The target is an Rrf2 family transcriptional regulator from Dehalococcoidia. Its site is a largely helical surface with an adjoining loop, engaged here by an antibody Fv.

Target sequence: MDKAVRLVKSDTDYAMRMLVYLAMNGGDGMVSAATLSKKQKIPLDFAYKILQKLCRAKIVKSLKGAKGGFSLLKEAQQITLLDVMETVQGPLIIRPCLLDDKACPVRPSCPVSTRLRQLQENLRESMRNLTLAEILNAKRGD

Starting Fv: VH: EVQLVESGGGLVQPGGSLRLSCAASGFTSDDYSMHWVRQAPGKGLEWVAAIYTDNGRTYYADSVKGRFTISADTSKNTAYLQMNSLRAEDTAVYYCSRAETPFYFDVWGQGTLVTVSS VL: DIQMTQSPSSLSASVGDRVTITCRASQDIYSYLAWYQQKPGKAPKLLIYSANKLHSGVPSRFSGSRSGTDFTLTISSLQPEDFATYYCQQKLRSPYTFGQGTKVEIK

In silico complex, binder last:
């Protein structure tokens, strides 16, 4: 229990919670970082840092000023868990040599590396298919 | 100033193929989706297919899946609908429409008629 | 797939009447609903987006509302140019389904 491997870190969890809030509240109205922080129970400084990363990735857009805030820049069906995770916590890898071939102690014929590469691509594809639209469906609990 | 123009409609026999084009002009965004919506004579609107230019993903109605292929050439600002294995029930006016933020169909083409008949 | 059930299928009304068209989603679509007007021989035109927001250039006699999965298009005072067929469409996720349409005929 205490040694669980966490694939989805706080950055991704908070990002997804803020994105769900934006989507459920019309998606096209501006919502301040303060409101997102309050409604989703995310530390304000952390919420702002995550939102800036989402802006650079063109997942959300921002407007500066007193009437500013954040809104979705992509349809909920076009925002994937994979894109959000890699935007806010970094690339998904299972082992170092799948990211950089010089880290592999065994050449390309390694049977372990071959199978783990396949597993990593399967996991990435599954996460690419999990969209914000799908999460909105499940979050309702209806 | 923004425009969508469909072309490529016509008469075709069952089992035949046809390619529709949708030429866009006056748009400034690189991130958009192109959709095909059809309307059989005297019937309502039916969404057919979409392509999203930012990730290349495509989506299809069940009625056309496996037979129709949507594509885009962003260098020509043109979307295409390749229609294979056409059936009589595919007879319709085919509209293209483009969606940007807030992601609704505010620009439509004039439509192009596809008739599938012996 | 999300089914959109539109009612009535047709109606007749006089100039000046208040007209109401309803659309029900088979599941929660939040406010991801649009209303379109289509006149014979023409492409559809967007009237309302995000359930209740008036598209640019659309007369203020048109309005939209939402109650749960029930959506309503209202024309507060019907004008002669409003005879048309009206469609709702959900835009939460593909397939982006339409209602079957409501034909409004002016007496």
């Amino acid at each position: 229990m205490d040694k669980a491997v966490r694939l989805v870190k706080s950055d991704t969890d908070y990002a997804m919670r803020m994105l769900v809030y934006l989507a459920m509240n019309g998606g096209d109205g501006m919502v301040s970082a303060a409101t997102l922080s309050k409604k989703q129970k995310i530390p304000l400084d952390f919420a702002y840092k995550i939102l800036q990363k989402l802006c650079r990735a063109k997942i959300v857009k921002s407007l500066k000023g007193a009437k500013g805030g954040f809104s979705l820049l992509k349809e909920a069906q076009q925002i994937t868990l994979l894109d959000v995770m890699e935007t806010v916590q970094g690339p998904l890898i299972i082992r170092p040599c799948l990211l950089d071939d010089k880290a592999c102690p065994v050449r390309p014929s390694c049977p372990v590396s071959t199978r783990l590469r396949q597993l990593q691509e399967n996991l990435r594809e599954s996460m690419r298919n999990l969209t914000l639209a799908e999460i909105l469906n499940a979050k309702r609990g209806d | 100033e923004v425009q969508l123009v469909e072309s490529g409609g016509g008469l075709v026999q069952p089992g035949g193929s046809l390619r529709l084009s949708c030429a866009a002009s006056g748009f400034t965004s690189d991130d958009y989706s192109m959709h095909w919506v059809r309307q059989a004579p005297g019937k309502g609107l039916e969404w057919v297919a979409a392509i999203y230019t930012d990730n290349g993903r495509t989506y299809y109605a069940d009625s056309v899946k496996g037979r129709f292929t949507i594509s885009a050439d962003t260098s020509k600002n043109t979307a295409y609908l390749q229609m294979n294995s056409l059936r009589a029930e595919d007879t319709a006016v085919y509209y293209c429409s483009r969606a940007e933020t807030p992601f609704y169909f505010d620009v439509w083409g004039q439509g192009t008629l596809v008739t599938v008949s012996s | 797939d999300i089914q959109m059930t539109q009612s009535p299928s047709s109606l007749s009304a006089s100039v000046g009447d208040r007209v109401t068209i309803t659309c029900r989603a088979s599941q929660d679509i939040y406010s991801y609903l649009a209303w379109y007007q289509q006149k014979p021989g023409k492409a559809p035109k967007l009237l309302i987006y995000s359930a209740n927001k008036l598209h640019s250039g659309v007369p203020s006699r048109f309005s939209g509302s939402r109650s749960g999965t029930d959506f309503t298009l209202t024309i507060s005072s019907l004008q002669p140019e409003d005879f048309a067929t009206y469609y709702c469409q959900q835009k939460l996720r593909s397939p982006y389904t339409f209602g079957q349409g409501t034909k409004v005929e002016i007496k």

Every structure and binding effect described here is a computational prediction, not a measurement. Antibody residues are marked HC (heavy chain) or LC (light chain), unmarked residues belong to the target, and numbering is sequential along each chain. Each trial is compared with the reference, the best design so far.

At the start, target E75 forms a salt bridge with LC K91 and hydrogen bonds with HC Y52 and LC Y96, while HC F103 lies against L73, K74 and E75.

The first trial, LC D28L + LC L92K, is predicted to destabilize the complex greatly. Originally, LC D28 only grazes R140, and LC L92 grazes Q77, A133 and L136. The variant cannot be placed reliably, and these slight contacts do little to explain the loss.

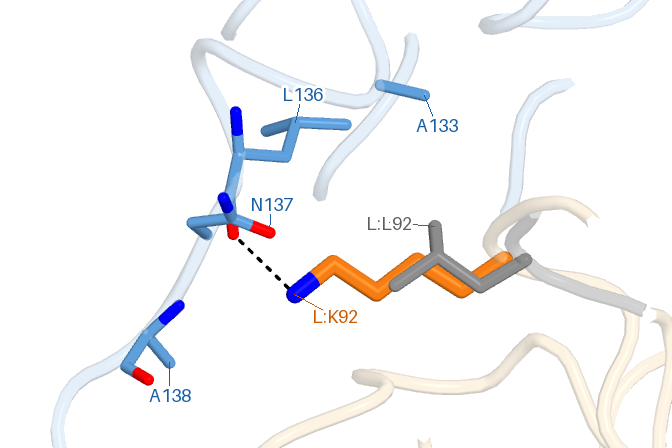
LC L92K near A133, L136 and N137, with the old side chain gray, the new one orange and target residues blue. Here and below, any dashes link polar atoms that lie close in one sampled model; only those that persist from model to model count as bonds in the text.

With HC Y52H + HC D54W + HC Y59S, predicted binding is sharply reduced. The substitutions remove the HC D54 salt bridge to K74 and the tyrosines that pack and hydrogen-bond around E75, Q77 and Q78. No dependable bound structure emerges, plausibly because charge pairing and ring packing are disturbed together.

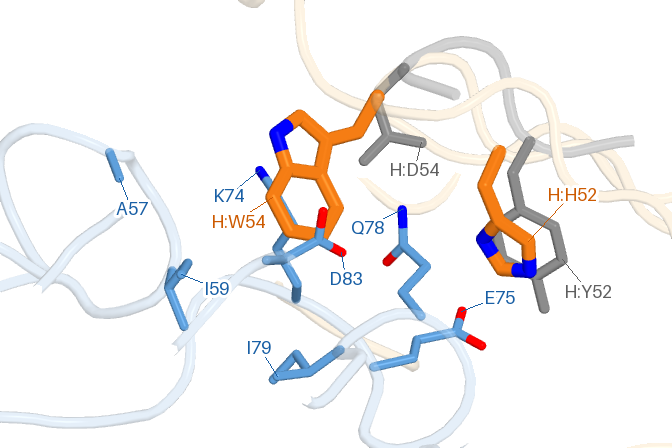
HC D54W + HC Y52H beside K74, E75 and Q78.

The design carrying HC S33H + LC L92S + LC R93F is much less likely to bind, by the model. All three original residues touch the target only lightly, HC S33 at E75 and the LC pair around Q77 and A133. Without a trustworthy arrangement for the variant, the cause remains open.

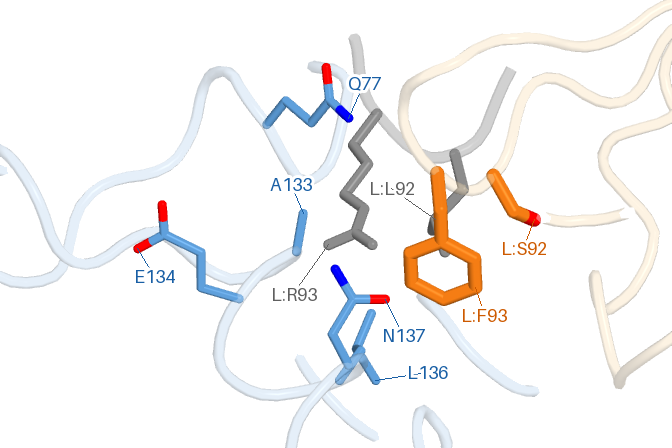
LC R93F + LC L92S with Q77, A133, E134, L136 and N137.

Next, LC S50I + LC K53W strongly reduces predicted binding. In the reference, the serine hydrogen-bonds to target D28 and the lysine forms a salt bridge with it. Bulky hydrophobic groups are probably poor partners for that carboxylate, although the variant's placement is too uncertain to show this.

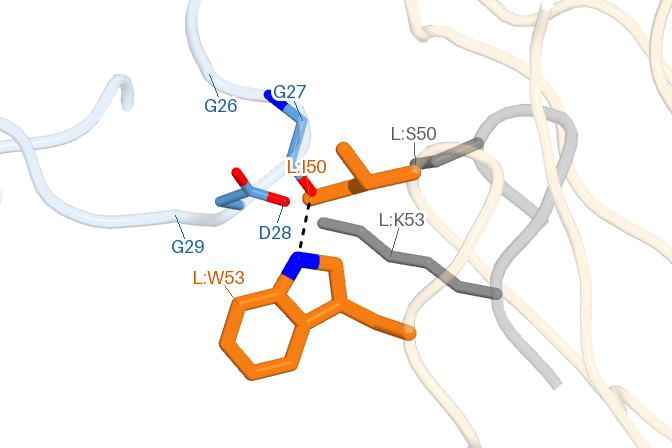
LC K53W + LC S50I beside target G26, G27, D28 and G29.

A large predicted destabilization follows HC R57N + LC K91L + LC R93K. Beforehand, HC R57 hydrogen-bonds to the R128 backbone, LC K91 pairs with E75, and LC R93 makes only glancing contact. The variant has no reliable binding geometry. Leucine cannot balance the charge of E75, which may contribute.

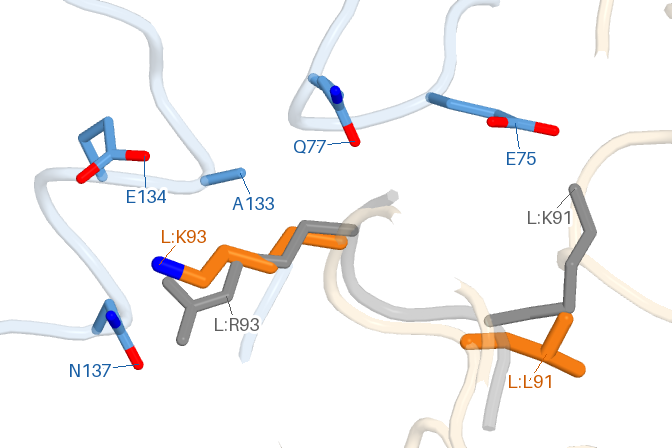
LC R93K + LC K91L with E75, Q77, E134 and N137.

For LC K53Y + LC R93S, predicted binding is reduced. The tyrosine rests against target D28 in place of the salt bridge, while the serine, like the arginine, scarcely engages the target. LC L92 gains packing on L136, but LC S50 loses its hydrogen bond to target D28 and LC Y32 its packing on A23. The new packing apparently fails to repay these losses.

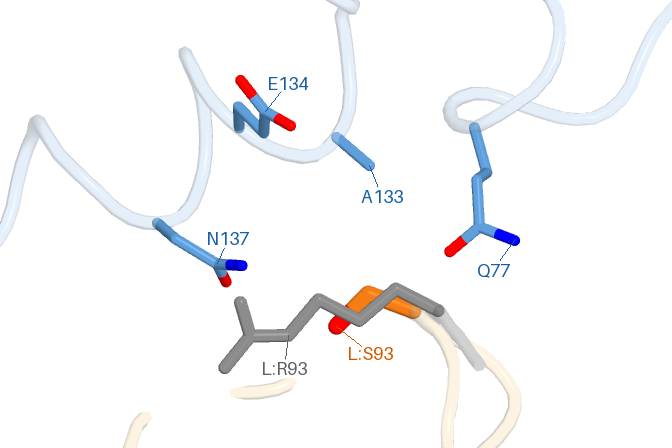
LC R93S near Q77, A133, E134 and N137.

LC Y30V + LC R93L is predicted to stabilize the complex, and this design becomes the reference. Valine keeps the packing on M24 and L136 but gives up the hydrogen bond to the L136 backbone. Leucine settles against Q77, A133, E134 and N137, which arginine only brushed. Nearby, LC L92 gains packing on A133 and L136, and LC D28 a backbone hydrogen bond to N137. This closer fit seems to outweigh losses elsewhere, including the bond from LC Y96 to E75, though neither substitution can be credited alone.

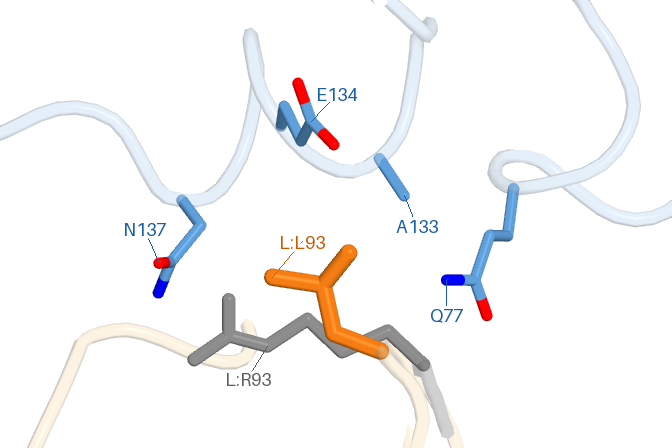
LC R93L near Q77, A133, E134 and N137.

Adding HC T53I + LC K91L makes the Fv far less likely to bind, by the model. Neither residue at HC 53 contacts the target steadily, whereas leucine at LC 91 forfeits the E75 salt bridge. HC F103 also loses its packing on L73 and K74, suggesting that the lysine helps seat the antibody on this loop.

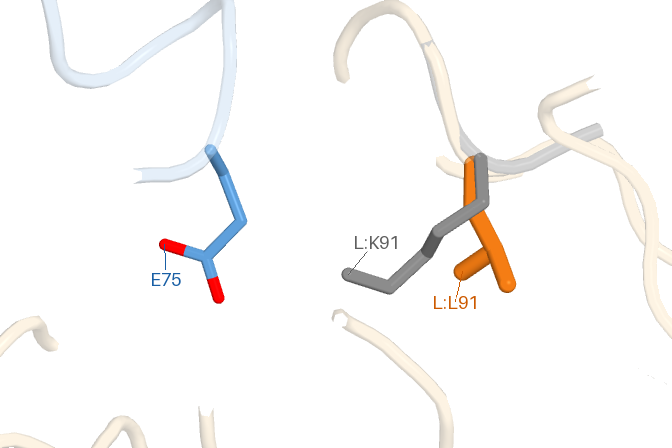
LC K91L and target E75.

Predicted binding falls steeply with LC K91G + LC L93R. Glycine offers E75 no partner, and arginine returns LC 93 to marginal contact. HC S33 picks up a hydrogen bond to E75, but HC D54 loses its salt bridge and HC F103 again leaves L73 and K74. A neutral hydrogen bond appears insufficient compensation.

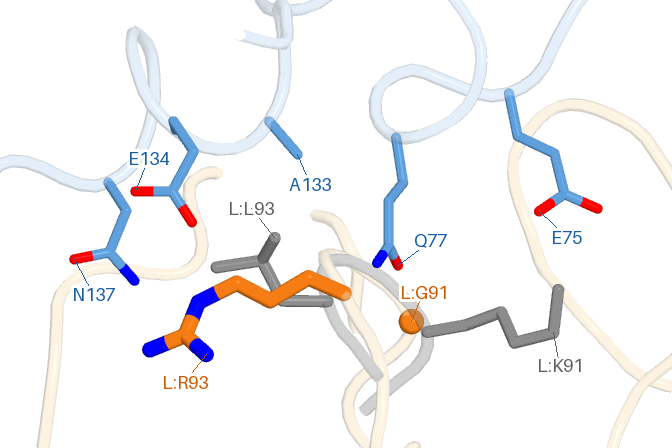
LC L93R + LC K91G with E75, Q77, E134 and N137.

The trial of HC S33G + LC Y32N + LC L93M gives a much less stable predicted complex. Glycine drops a faint contact with E75, and asparagine keeps the hydrogen bond to the A23 backbone but not the tyrosine's packing on G26. Methionine lies against L136 and N137, abandoning Q77, A133 and E134. The antibody shifts, and despite new contacts at Q77 and E75, the loss of hydrogen bonds from HC N55 and HC Y59 to Q78 may be costly.

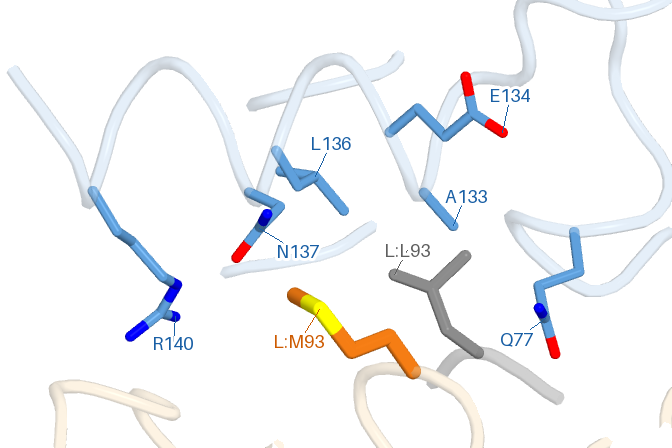
LC L93M among Q77, A133, E134, L136 and N137.

HC D31S + HC Y52R greatly reduces predicted binding. The serine sheds only a passing contact with L73. The arginine still lies against Q78 but loses the tyrosine's hydrogen bond and packing at E75, the likelier cause. A positive charge placed near a carboxylate does not guarantee a salt bridge.

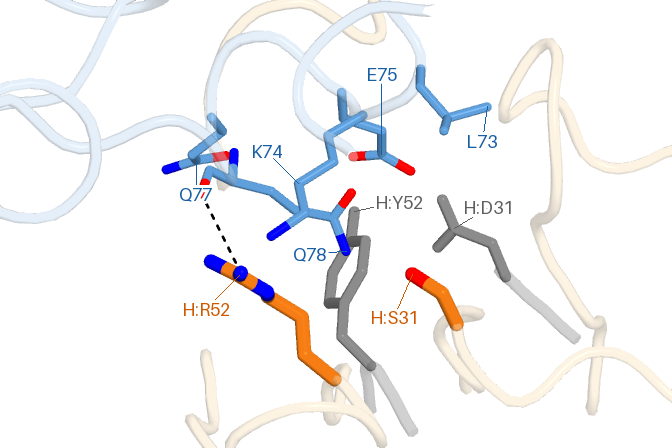
HC Y52R + HC D31S beside L73, E75 and Q78.

With HC T101M + LC Q27T + LC D28T, predicted binding is improved, and all three substitutions pass into the reference. Both new threonines preserve the hydrogen bonds to N137, and LC T28 adds packing against it. The methionine only skims K61, L72 and L73, and LC L93 ceases to pack on A133. A snugger fit of short, branched side chains around N137 may explain the gain, but the contributions are not separated.

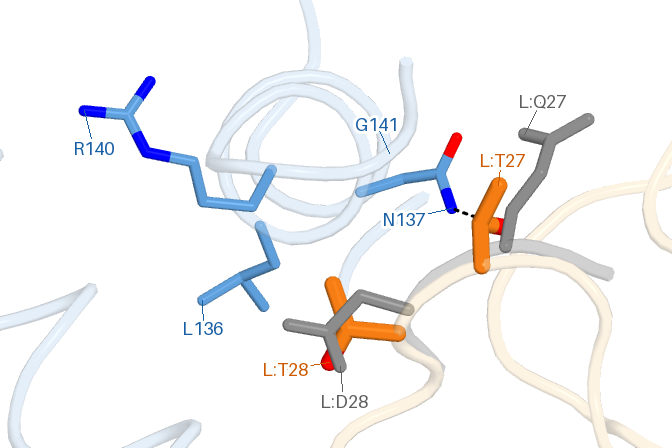
LC D28T + LC Q27T near L136, N137 and R140.

LC V30Y + LC L93S leaves the design less likely to bind, by the model. Tyrosine recovers its bond to the L136 backbone, and serine trades leucine's broad packing for a hydrogen bond to N137. Contacts with target D28 are gained, but LC T27 and LC T28 lose their hold on N137. The added bonds thus seem to come at the expense of neighbouring ones.

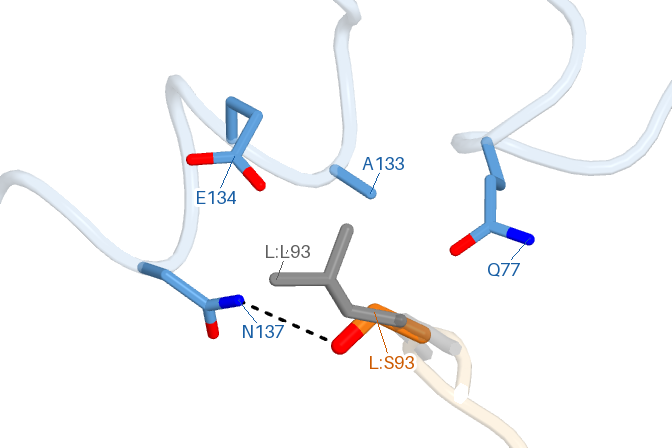
LC L93S near Q77, A133, E134 and N137.

HC Y59R + LC S94G is predicted to destabilize the complex. Arginine leans on Q77 instead of hydrogen-bonding to Q78, and glycine retains the backbone bond to Q77 but lacks serine's side-chain bond. Although LC L93 regains packing on A133, these glutamines appear better served by hydroxyl partners.

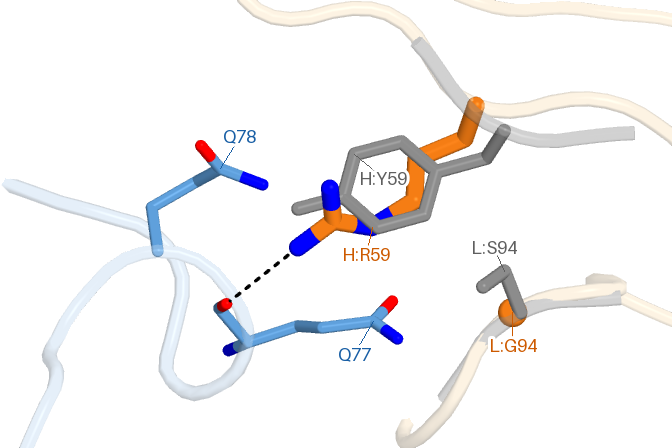
HC Y59R + LC S94G beside Q77 and Q78.

The best design overall carries HC T101M + LC Q27T + LC D28T + LC Y30V + LC R93L. Its predicted binding is improved over the start, and its interface is modelled with confidence.

Final Fv: VH: EVQLVESGGGLVQPGGSLRLSCAASGFTSDDYSMHWVRQAPGKGLEWVAAIYTDNGRTYYADSVKGRFTISADTSKNTAYLQMNSLRAEDTAVYYCSRAEMPFYFDVWGQGTLVTVSS VL: DIQMTQSPSSLSASVGDRVTITCRASTTIVSYLAWYQQKPGKAPKLLIYSANKLHSGVPSRFSGSRSGTDFTLTISSLQPEDFATYYCQQKLLSPYTFGQGTKVEIK

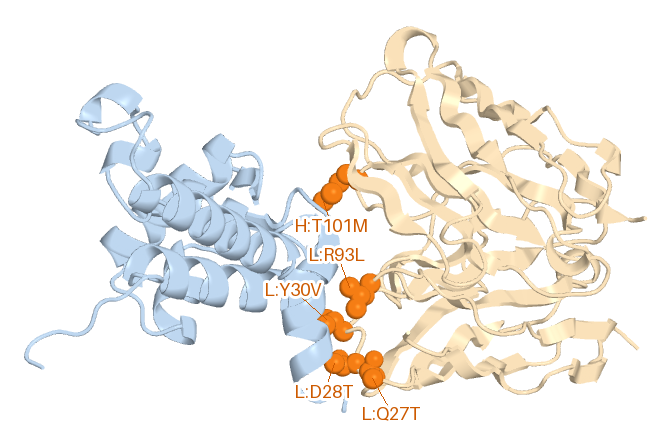
The final complex, with the target pale blue, the Fv pale orange and substituted side chains as orange spheres.

The predictions favor a binder that meets the target's L73 to Q78 stretch with matched charges, aromatic rings and hydrogen bonds. LC K91 pairs with E75 and HC D54 with K74, while HC Y52 and HC F103 supply aromatic packing. HC N55 and HC Y59 hydrogen-bond to Q78, and LC S94 and LC Y96 to Q77. Further out in the final model, HC R57 pairs with D83, and LC Y32 and LC K53 bond to the backbone of A23 and G27, respectively.

Around M24 and the helix from A133 to N137, the favored side chains are aliphatic or short and branched: valine at LC 30, leucine at LC 92 and LC 93, and threonine at LC 27 and LC 28. Because substitutions always come in groups, these preferences remain inferences. The predictions argue against removing the lysine that partners E75, replacing the HC tyrosines at the site, setting bulky rings against target D28, or exchanging the leucine packing at LC 93 for a long flexible or small polar side chain.